A minibinder against an MmcQ/YjbR family protein

The binder covered a mixed surface on an MmcQ/YjbR family DNA-binding protein from Hamadaea, where aromatic side chains from strands, loops and a helix lay among charged ones. The structures and outcomes described here are computed predictions, not laboratory measurements.

Target sequence: MSDAQTARRLGLELPEAEDHSSAGFVQLRVRGKQFAWTFLDRAEPSGPREPEINVLAIRCTAADKQALLASDAEKFFTTDHYRGFPAILVRLAKVDDDELRELLIEGWRCQVPKKLAKEFDARHGA

Starting binder sequence: MPENLTWDEFYQMLVERFEKIENGGDDDEEDRRELMQDIRYYLEHQNDPERVMILQMMLEDLEE

Predicted structure:
Amino acid sequence: MSDAQTARRLGLELPEAEDHSSAGFVQLRVRGKQFAWTFLDRAEPSGPREPEINVLAIRCTAADKQALLASDAEKFFTTDHYRGFPAILVRLAKVDDDELRELLIEGWRCQVPKKLAKEFDARHGA
Amino acid sequence: MPENLTWDEFYQMLVERFEKIENGGDDDEEDRRELMQDIRYYLEHQNDPERVMILQMMLEDLEE
């Protein structure tokens, strides 16, 4: 079981990661691009969207999105707004910290040049 | 706004065009420019905060 504070900590361990979070809204960027952020949910059908701190959007490849969605619907989902966009919605309470770390690494990898990703892999035994 | 589309349908078309560029091998510069123009048109007229955030990220990806 993980949470938003853990997501921020783990994501900020990644090279060049920047914390752009505010109260109740996680936002992690690398080289100007978001790789993880809090889902904006609509509590009422006609109401405004509000941050849902227990759900984190993380960038991913389209192939990984399909695999994650097929693997566990309790952990991973998408919505009409996110269909076709390369990001997965993660229920933080359903994943452990090791799973979350791997998801954040892959989100960060989507946003960095291949050279930086290879340097990271070399340091961590790829 | 295209006359025969609602704003919801237009948004979905933008996402589908973006997905095609991301997954397709044949990336045409003109298709990228046209998509960016249409995304900016949507953003001039619509303010759903989630759609705005997603479309802005699409622009960031397309500008590379």

The 64-residue binder used its first helix to cover the target stretch from Asp80 to Pro86, while its third ran from target Arg49, past Trp37, to Lys33. Each mutant was made from and compared with the reference, the best design up to that point.

For binding to the target, Q12H was predicted to be highly beneficial. In the first helix, Gln12 had hydrogen-bonded to the backbone of target Asp80. Histidine hydrogen-bonded to and packed against both Asp80 and Arg83, suggesting that a flat, polar ring suited this charged pair. The mutant became the reference.

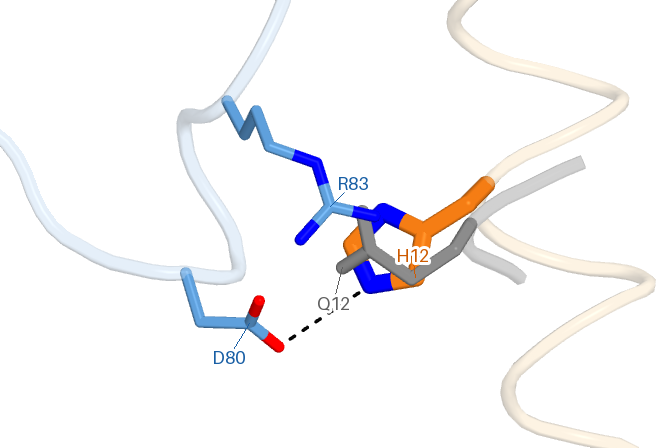
Q12H beside target Asp80 and Arg83, with the old side chain gray, the new one orange and target residues blue. Throughout, dashed lines are the polar contacts of just the one model drawn; only those that persist from model to model count as bonds in the text.

E19Q was inconsequential for predicted binding. Farther along the first helix, glutamine rested on target Gly84 just as glutamate had, so the negative charge seemed dispensable. The reference was unchanged.

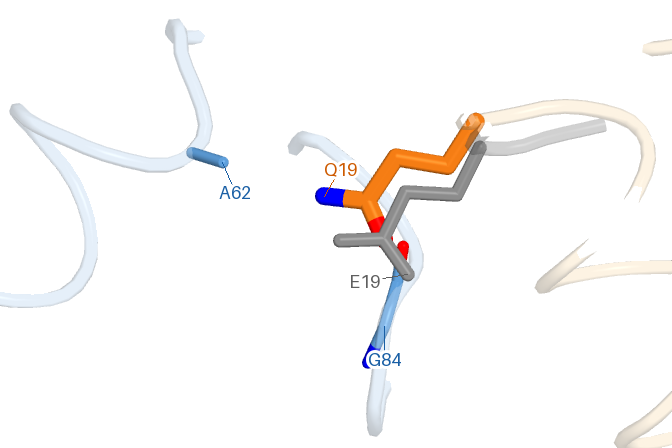
E19Q near target Ala62 and Gly84.

E19K lowered predicted affinity. Lysine only grazed target Gly84, although binder Pro49 gained contact with target Arg49. Since neutral glutamine had been tolerated, the cost probably came from the positive charge or the poorer fit.

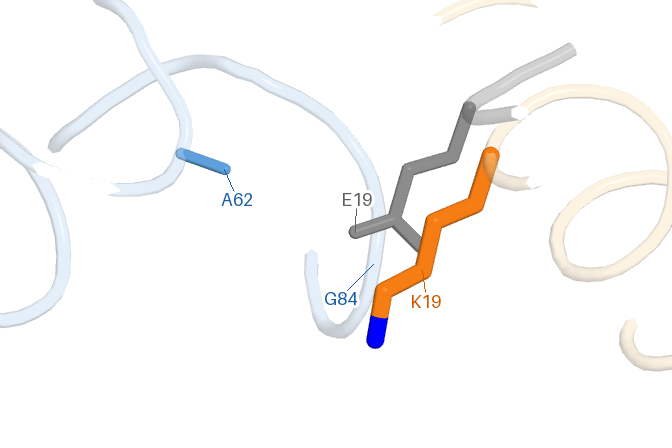
E19K near target Ala62 and Gly84.

The P49E and E50Q mutant lost much of the reference's predicted binding strength, and no reliable complex emerged. At the start of the third helix, Pro49 had only brushed target Leu40, whereas Glu50 had formed a salt bridge with target Arg49 and a hydrogen bond with His81. Neither mutation could be blamed individually.

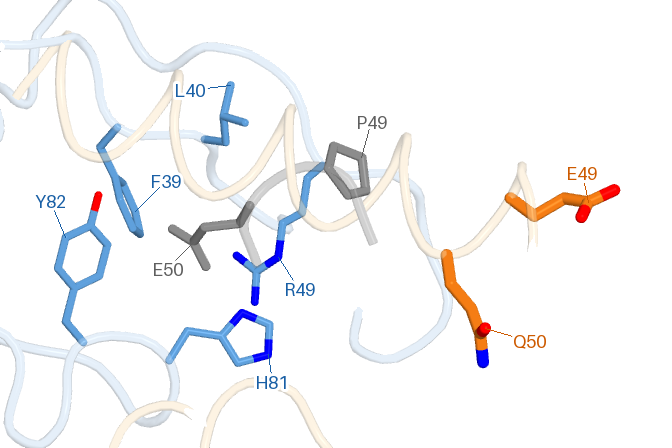
P49E and E50Q laid onto the reference pose, near target Leu40, Arg49, His81 and Tyr82.

Together, H12Y, F18M, M53Y and D61Y were severely detrimental to predicted binding, leaving the binder's placement uncertain. They altered the histidine contact, Phe18's packing on target Phe85 and Pro86, Met53's packing on target Phe25, Trp37 and Leu40, and Asp61's salt bridge to target Arg59. Three bulky tyrosines may have been hard to accommodate.

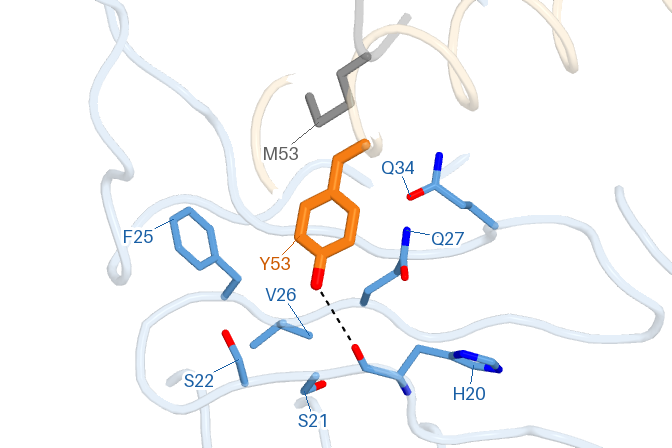
M53Y near target Phe25, Gln27 and Gln34.

The pair H12Q and D48R was very harmful in the prediction. Gln12 hydrogen-bonded to target Asp80 and Arg83 but lacked histidine's packing. In the loop before the third helix, Asp48 had paired with target Arg42 and Arg49; arginine instead brought a like charge near Arg42, while hydrogen-bonding to His81. Repulsion plausibly compounded the loss of the histidine.

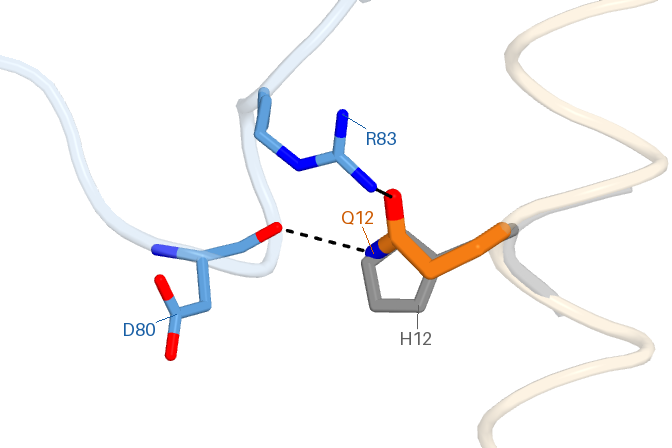
H12Q beside target Asp80 and Arg83.

V15T, I54V, M57Y and M58W sharply reduced predicted affinity, and the model found no convincing pose. All four original side chains had touched target Phe85, with Ile54 also reaching His81 and Tyr82, and Met57 reaching Gln34 and Trp37. Changing size and polarity throughout this cluster probably spoiled its fit.

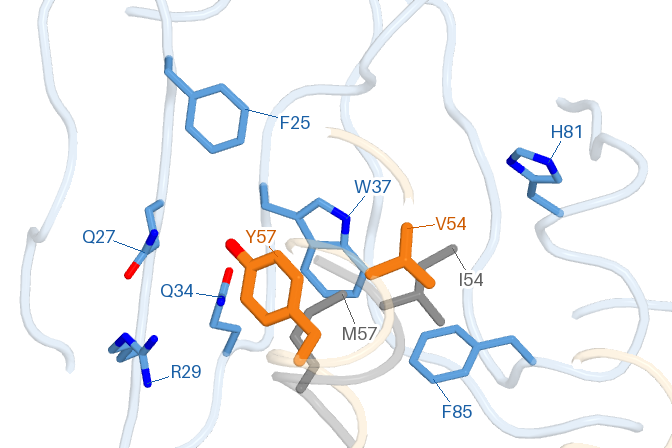
M57Y and I54V laid onto the reference pose, near target Gln34, Trp37, His81 and Phe85.

With F18V and E50L, the modelled interaction became far weaker and had no dependable geometry. Valine offered less surface than the ring that had covered target Phe85 and Pro86, and leucine could not reproduce Glu50's polar bonds to target Arg49 and His81. Either loss might have been responsible.

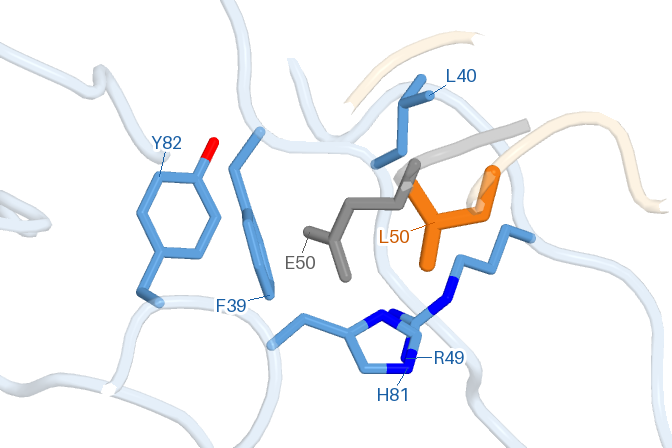
E50L laid onto the reference pose, near target Arg49, His81 and Tyr82.

The combination of E50R, R51I, I54L and E60Y was detrimental to computed binding. Arg50 left the site beside target Arg49, His81 and Tyr82 for Leu40 through Ala43. Ile51 lost the hydrogen bond to target His81, and Tyr60 traded a salt bridge with target Arg29 for packing on Gly32 and Lys33. Leu54 kept isoleucine's partners, so the lost polar bonds offered the likelier explanation.

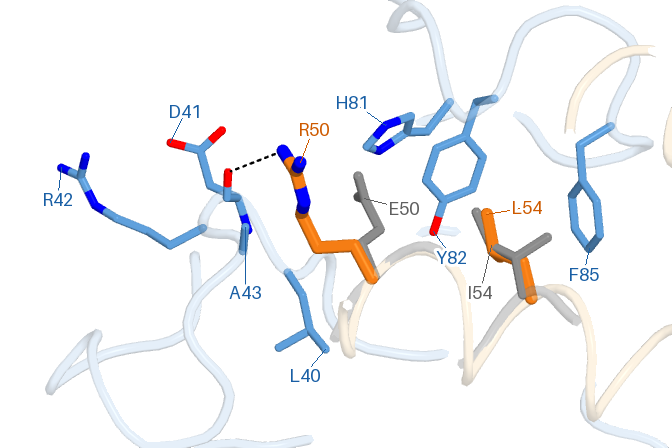
E50R and I54L near target Leu40, Arg42, His81, Tyr82 and Phe85.

For predicted binding, E22V, P49E, M57V and E60D were jointly beneficial. Val22 gave up a salt bridge to target Arg59, and Glu49, like proline, made only glancing contact. Val57 retained methionine's partners, target Gln34, Trp37 and Phe85. Asp60 kept the bridge to target Arg29 and added a hydrogen bond to Gln34, while binder Asp61 gained one to target Gln111. Shorter side chains may have let the third helix settle more snugly. All four mutations were carried forward.

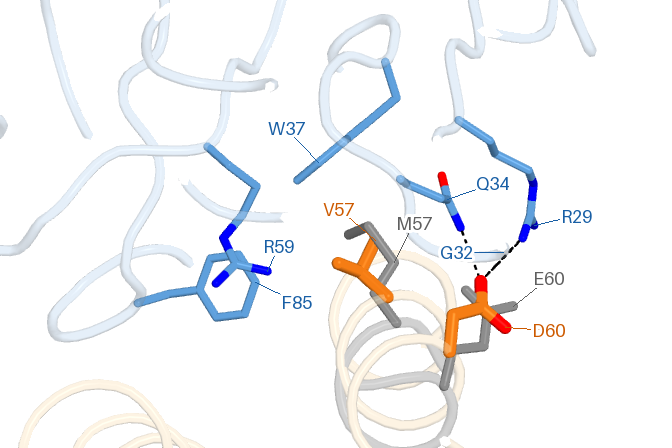
M57V and E60D near target Arg29, Gln34, Trp37 and Phe85.

The reversal V57M greatly lowered predicted affinity. Methionine touched the same target residues as valine, but the hydrogen bonds from binder Asp60 to target Gln34 and from Asp61 to Gln111 disappeared. This isolated valine's contribution and suggested that its compactness allowed its neighbours to form those bonds.

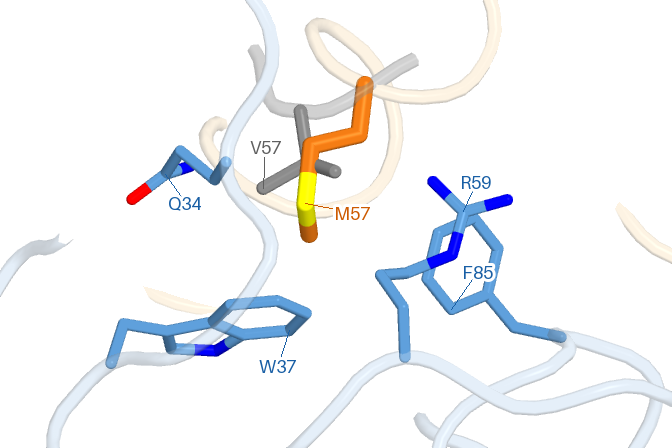
V57M beside target Gln34, Trp37, Arg59 and Phe85.

The E49P and I54V mutant lost predicted strength against the reference. Proline packed on target Arg49, which glutamate had only skimmed, but removed a negative charge near it. Valine, one carbon smaller than isoleucine, still met target Tyr82 and Phe85 but no longer reached His81. Both changes could have contributed.

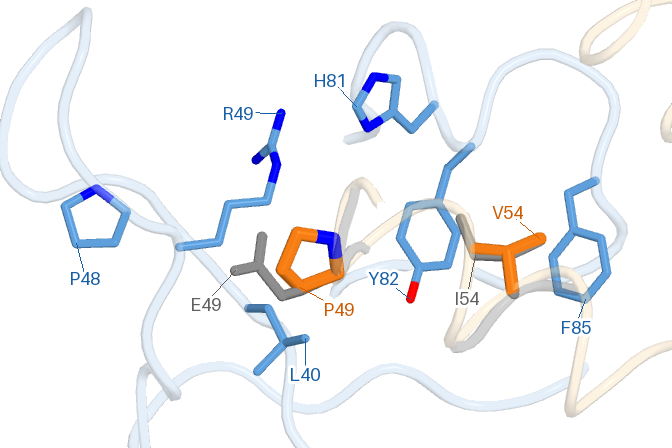
I54V and E49P near target Arg49, His81, Tyr82 and Phe85.

I54M alone was detrimental to predicted binding. Methionine also kept target Tyr82 and Phe85 while missing His81. Binder Met53 regained contact with target Leu40, but Asp48 lost its bridge to target Arg42, and Glu50 its packing on Tyr82. Isoleucine's branched shape apparently fitted the three rings better than a flexible chain did.

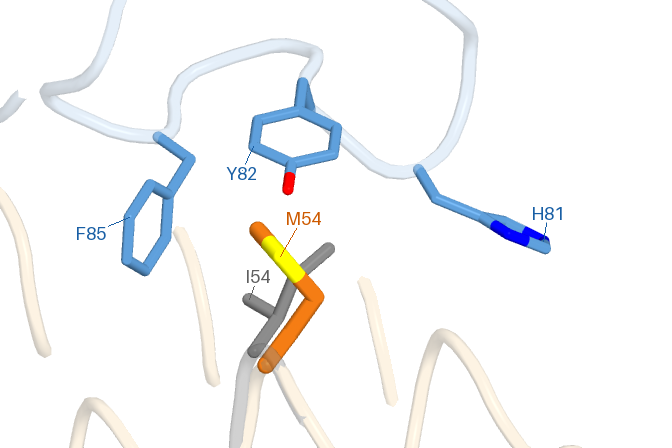
I54M beside target His81, Tyr82 and Phe85.

E50Q with E64N was beneficial in the prediction. Gln50 exchanged glutamate's bonds to target Arg49 and His81 for hydrogen bonds to Tyr82 and the Leu40 backbone, and added packing on Phe39. Unlike a carboxylate, its amide could donate hydrogen bonds as well as accept them. Terminal Asn64 settled on target Gly32 and Lys33, where Glu64 had lacked stable contact, and binder Arg51 gained a salt bridge to target Asp80. Both mutations entered the reference, though the credit could not be divided. Glu49 and Gln50 had fared badly together earlier, so their effect evidently depended on the surrounding sequence.

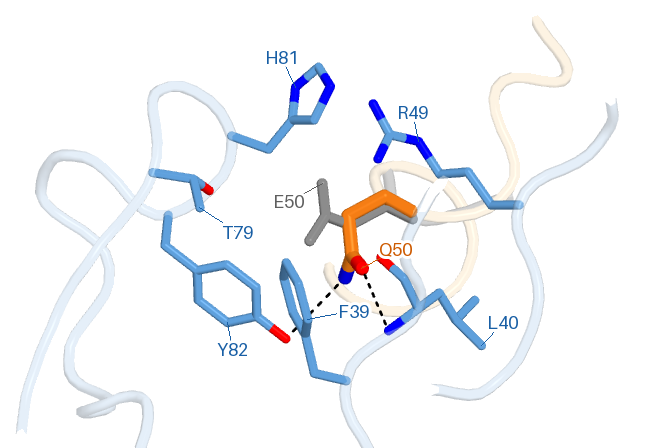
E50Q near target Phe39, Leu40, Arg49, His81 and Tyr82.

Q37A left predicted affinity essentially unchanged and was not retained. Neither side chain at this second-helix position engaged the target consistently. The hydrogen bond from binder Gln50 to target Tyr82 disappeared without evident cost.

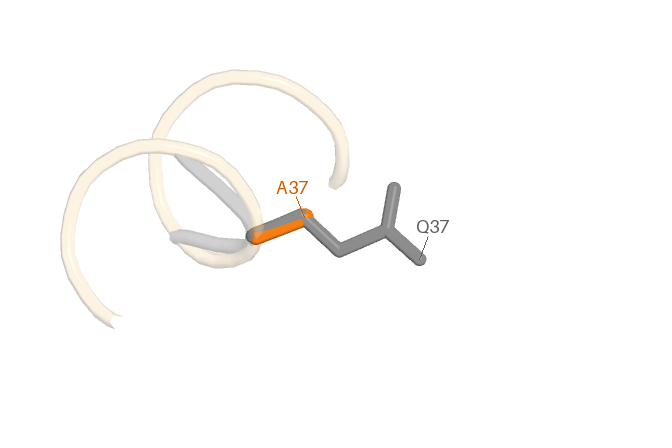
Q37A, with no target residue close enough to be drawn.

The R51K mutant roughly kept the predicted strength of the reference, without replacing it. Lysine still packed on target His81 but lost arginine's hydrogen bond to that residue and its salt bridge to Asp80. The Gln50 bond to target Tyr82 again vanished, suggesting that these polar links contributed little.

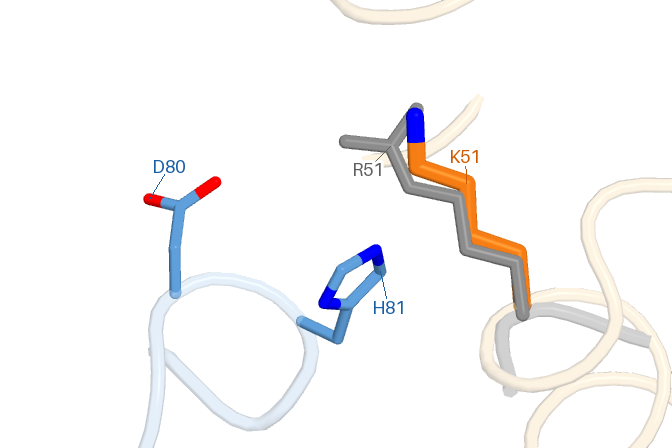
R51K beside target Asp80 and His81.

Together, E3G and N23E were neutral for predicted binding and were not kept. Binder position 3 remained without a lasting contact. In the first helix, Glu23 packed on target Thr61 and Ala62 and hydrogen-bonded to the Ala62 backbone, where asparagine had made no firm contact. These peripheral additions brought no clear gain.

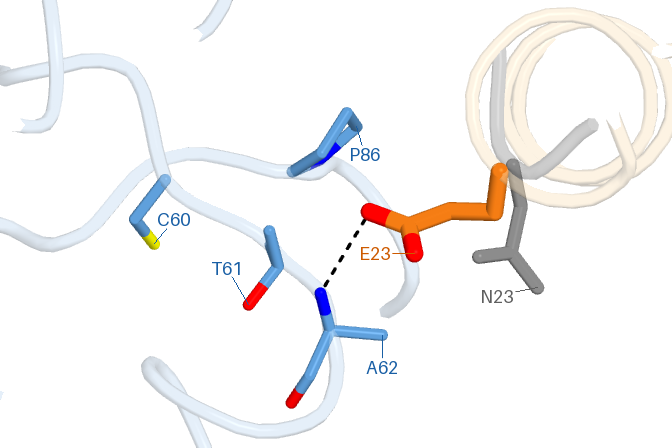
N23E near target Thr61 and Ala62.

H12N with I54F was very harmful to predicted binding, and the complex could not be modelled with confidence. Asparagine lacked the ring that had lain against target Asp80 and Arg83, while phenylalanine may have crowded the space among target His81, Tyr82 and Phe85. Their effects could not be separated.

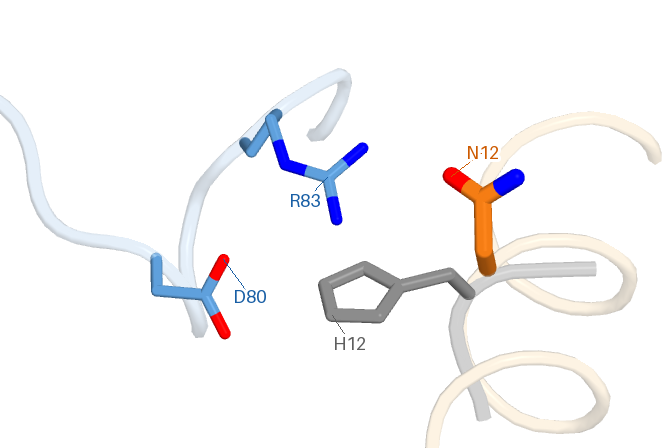
H12N laid onto the reference pose, beside target Asp80 and Arg83.

The best design was the reference established by E50Q and E64N, which also carried Q12H, E22V, P49E, M57V and E60D. Its interface was modelled confidently, and its predicted binding was far better than that of the starting design.

Final binder sequence: MPENLTWDEFYHMLVERFEKIVNGGDDDEEDRRELMQDIRYYLEHQNDEQRVMILQVMLDDLEN

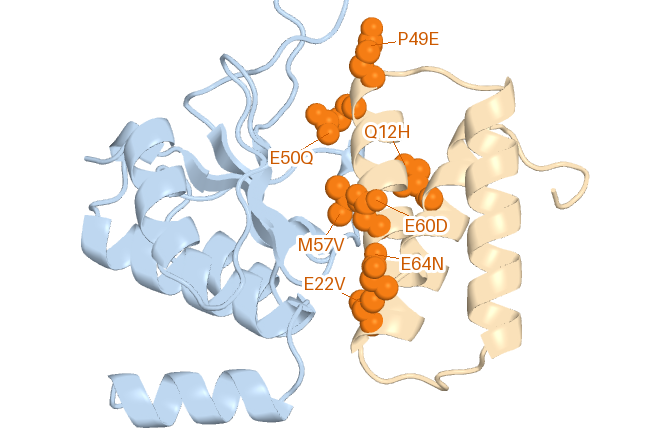
The final complex, with the target pale blue, the binder pale orange and side chains that differ from the start as orange spheres.

Overall, the predictions favored a closely fitted nonpolar core around target Phe85. Binder position 54 did best with isoleucine against target His81, Tyr82 and Phe85, and position 57 with compact valine against Gln34, Trp37 and Phe85; methionine was worse at either. Binder Val15, Phe18, Met53 and Met58 completed the core, although none was tested alone.

Around that core, the predictions favored histidine at binder position 12, against target Asp80 and Arg83. With evidence only from combined mutations, they also supported acidic residues at binder positions 48, 60 and 61, facing target arginines, and glutamine at 50 alongside asparagine at 64. The choices to avoid were lysine at 19 and, less certainly, arginine at 48 or 50 and larger aromatic side chains in the core.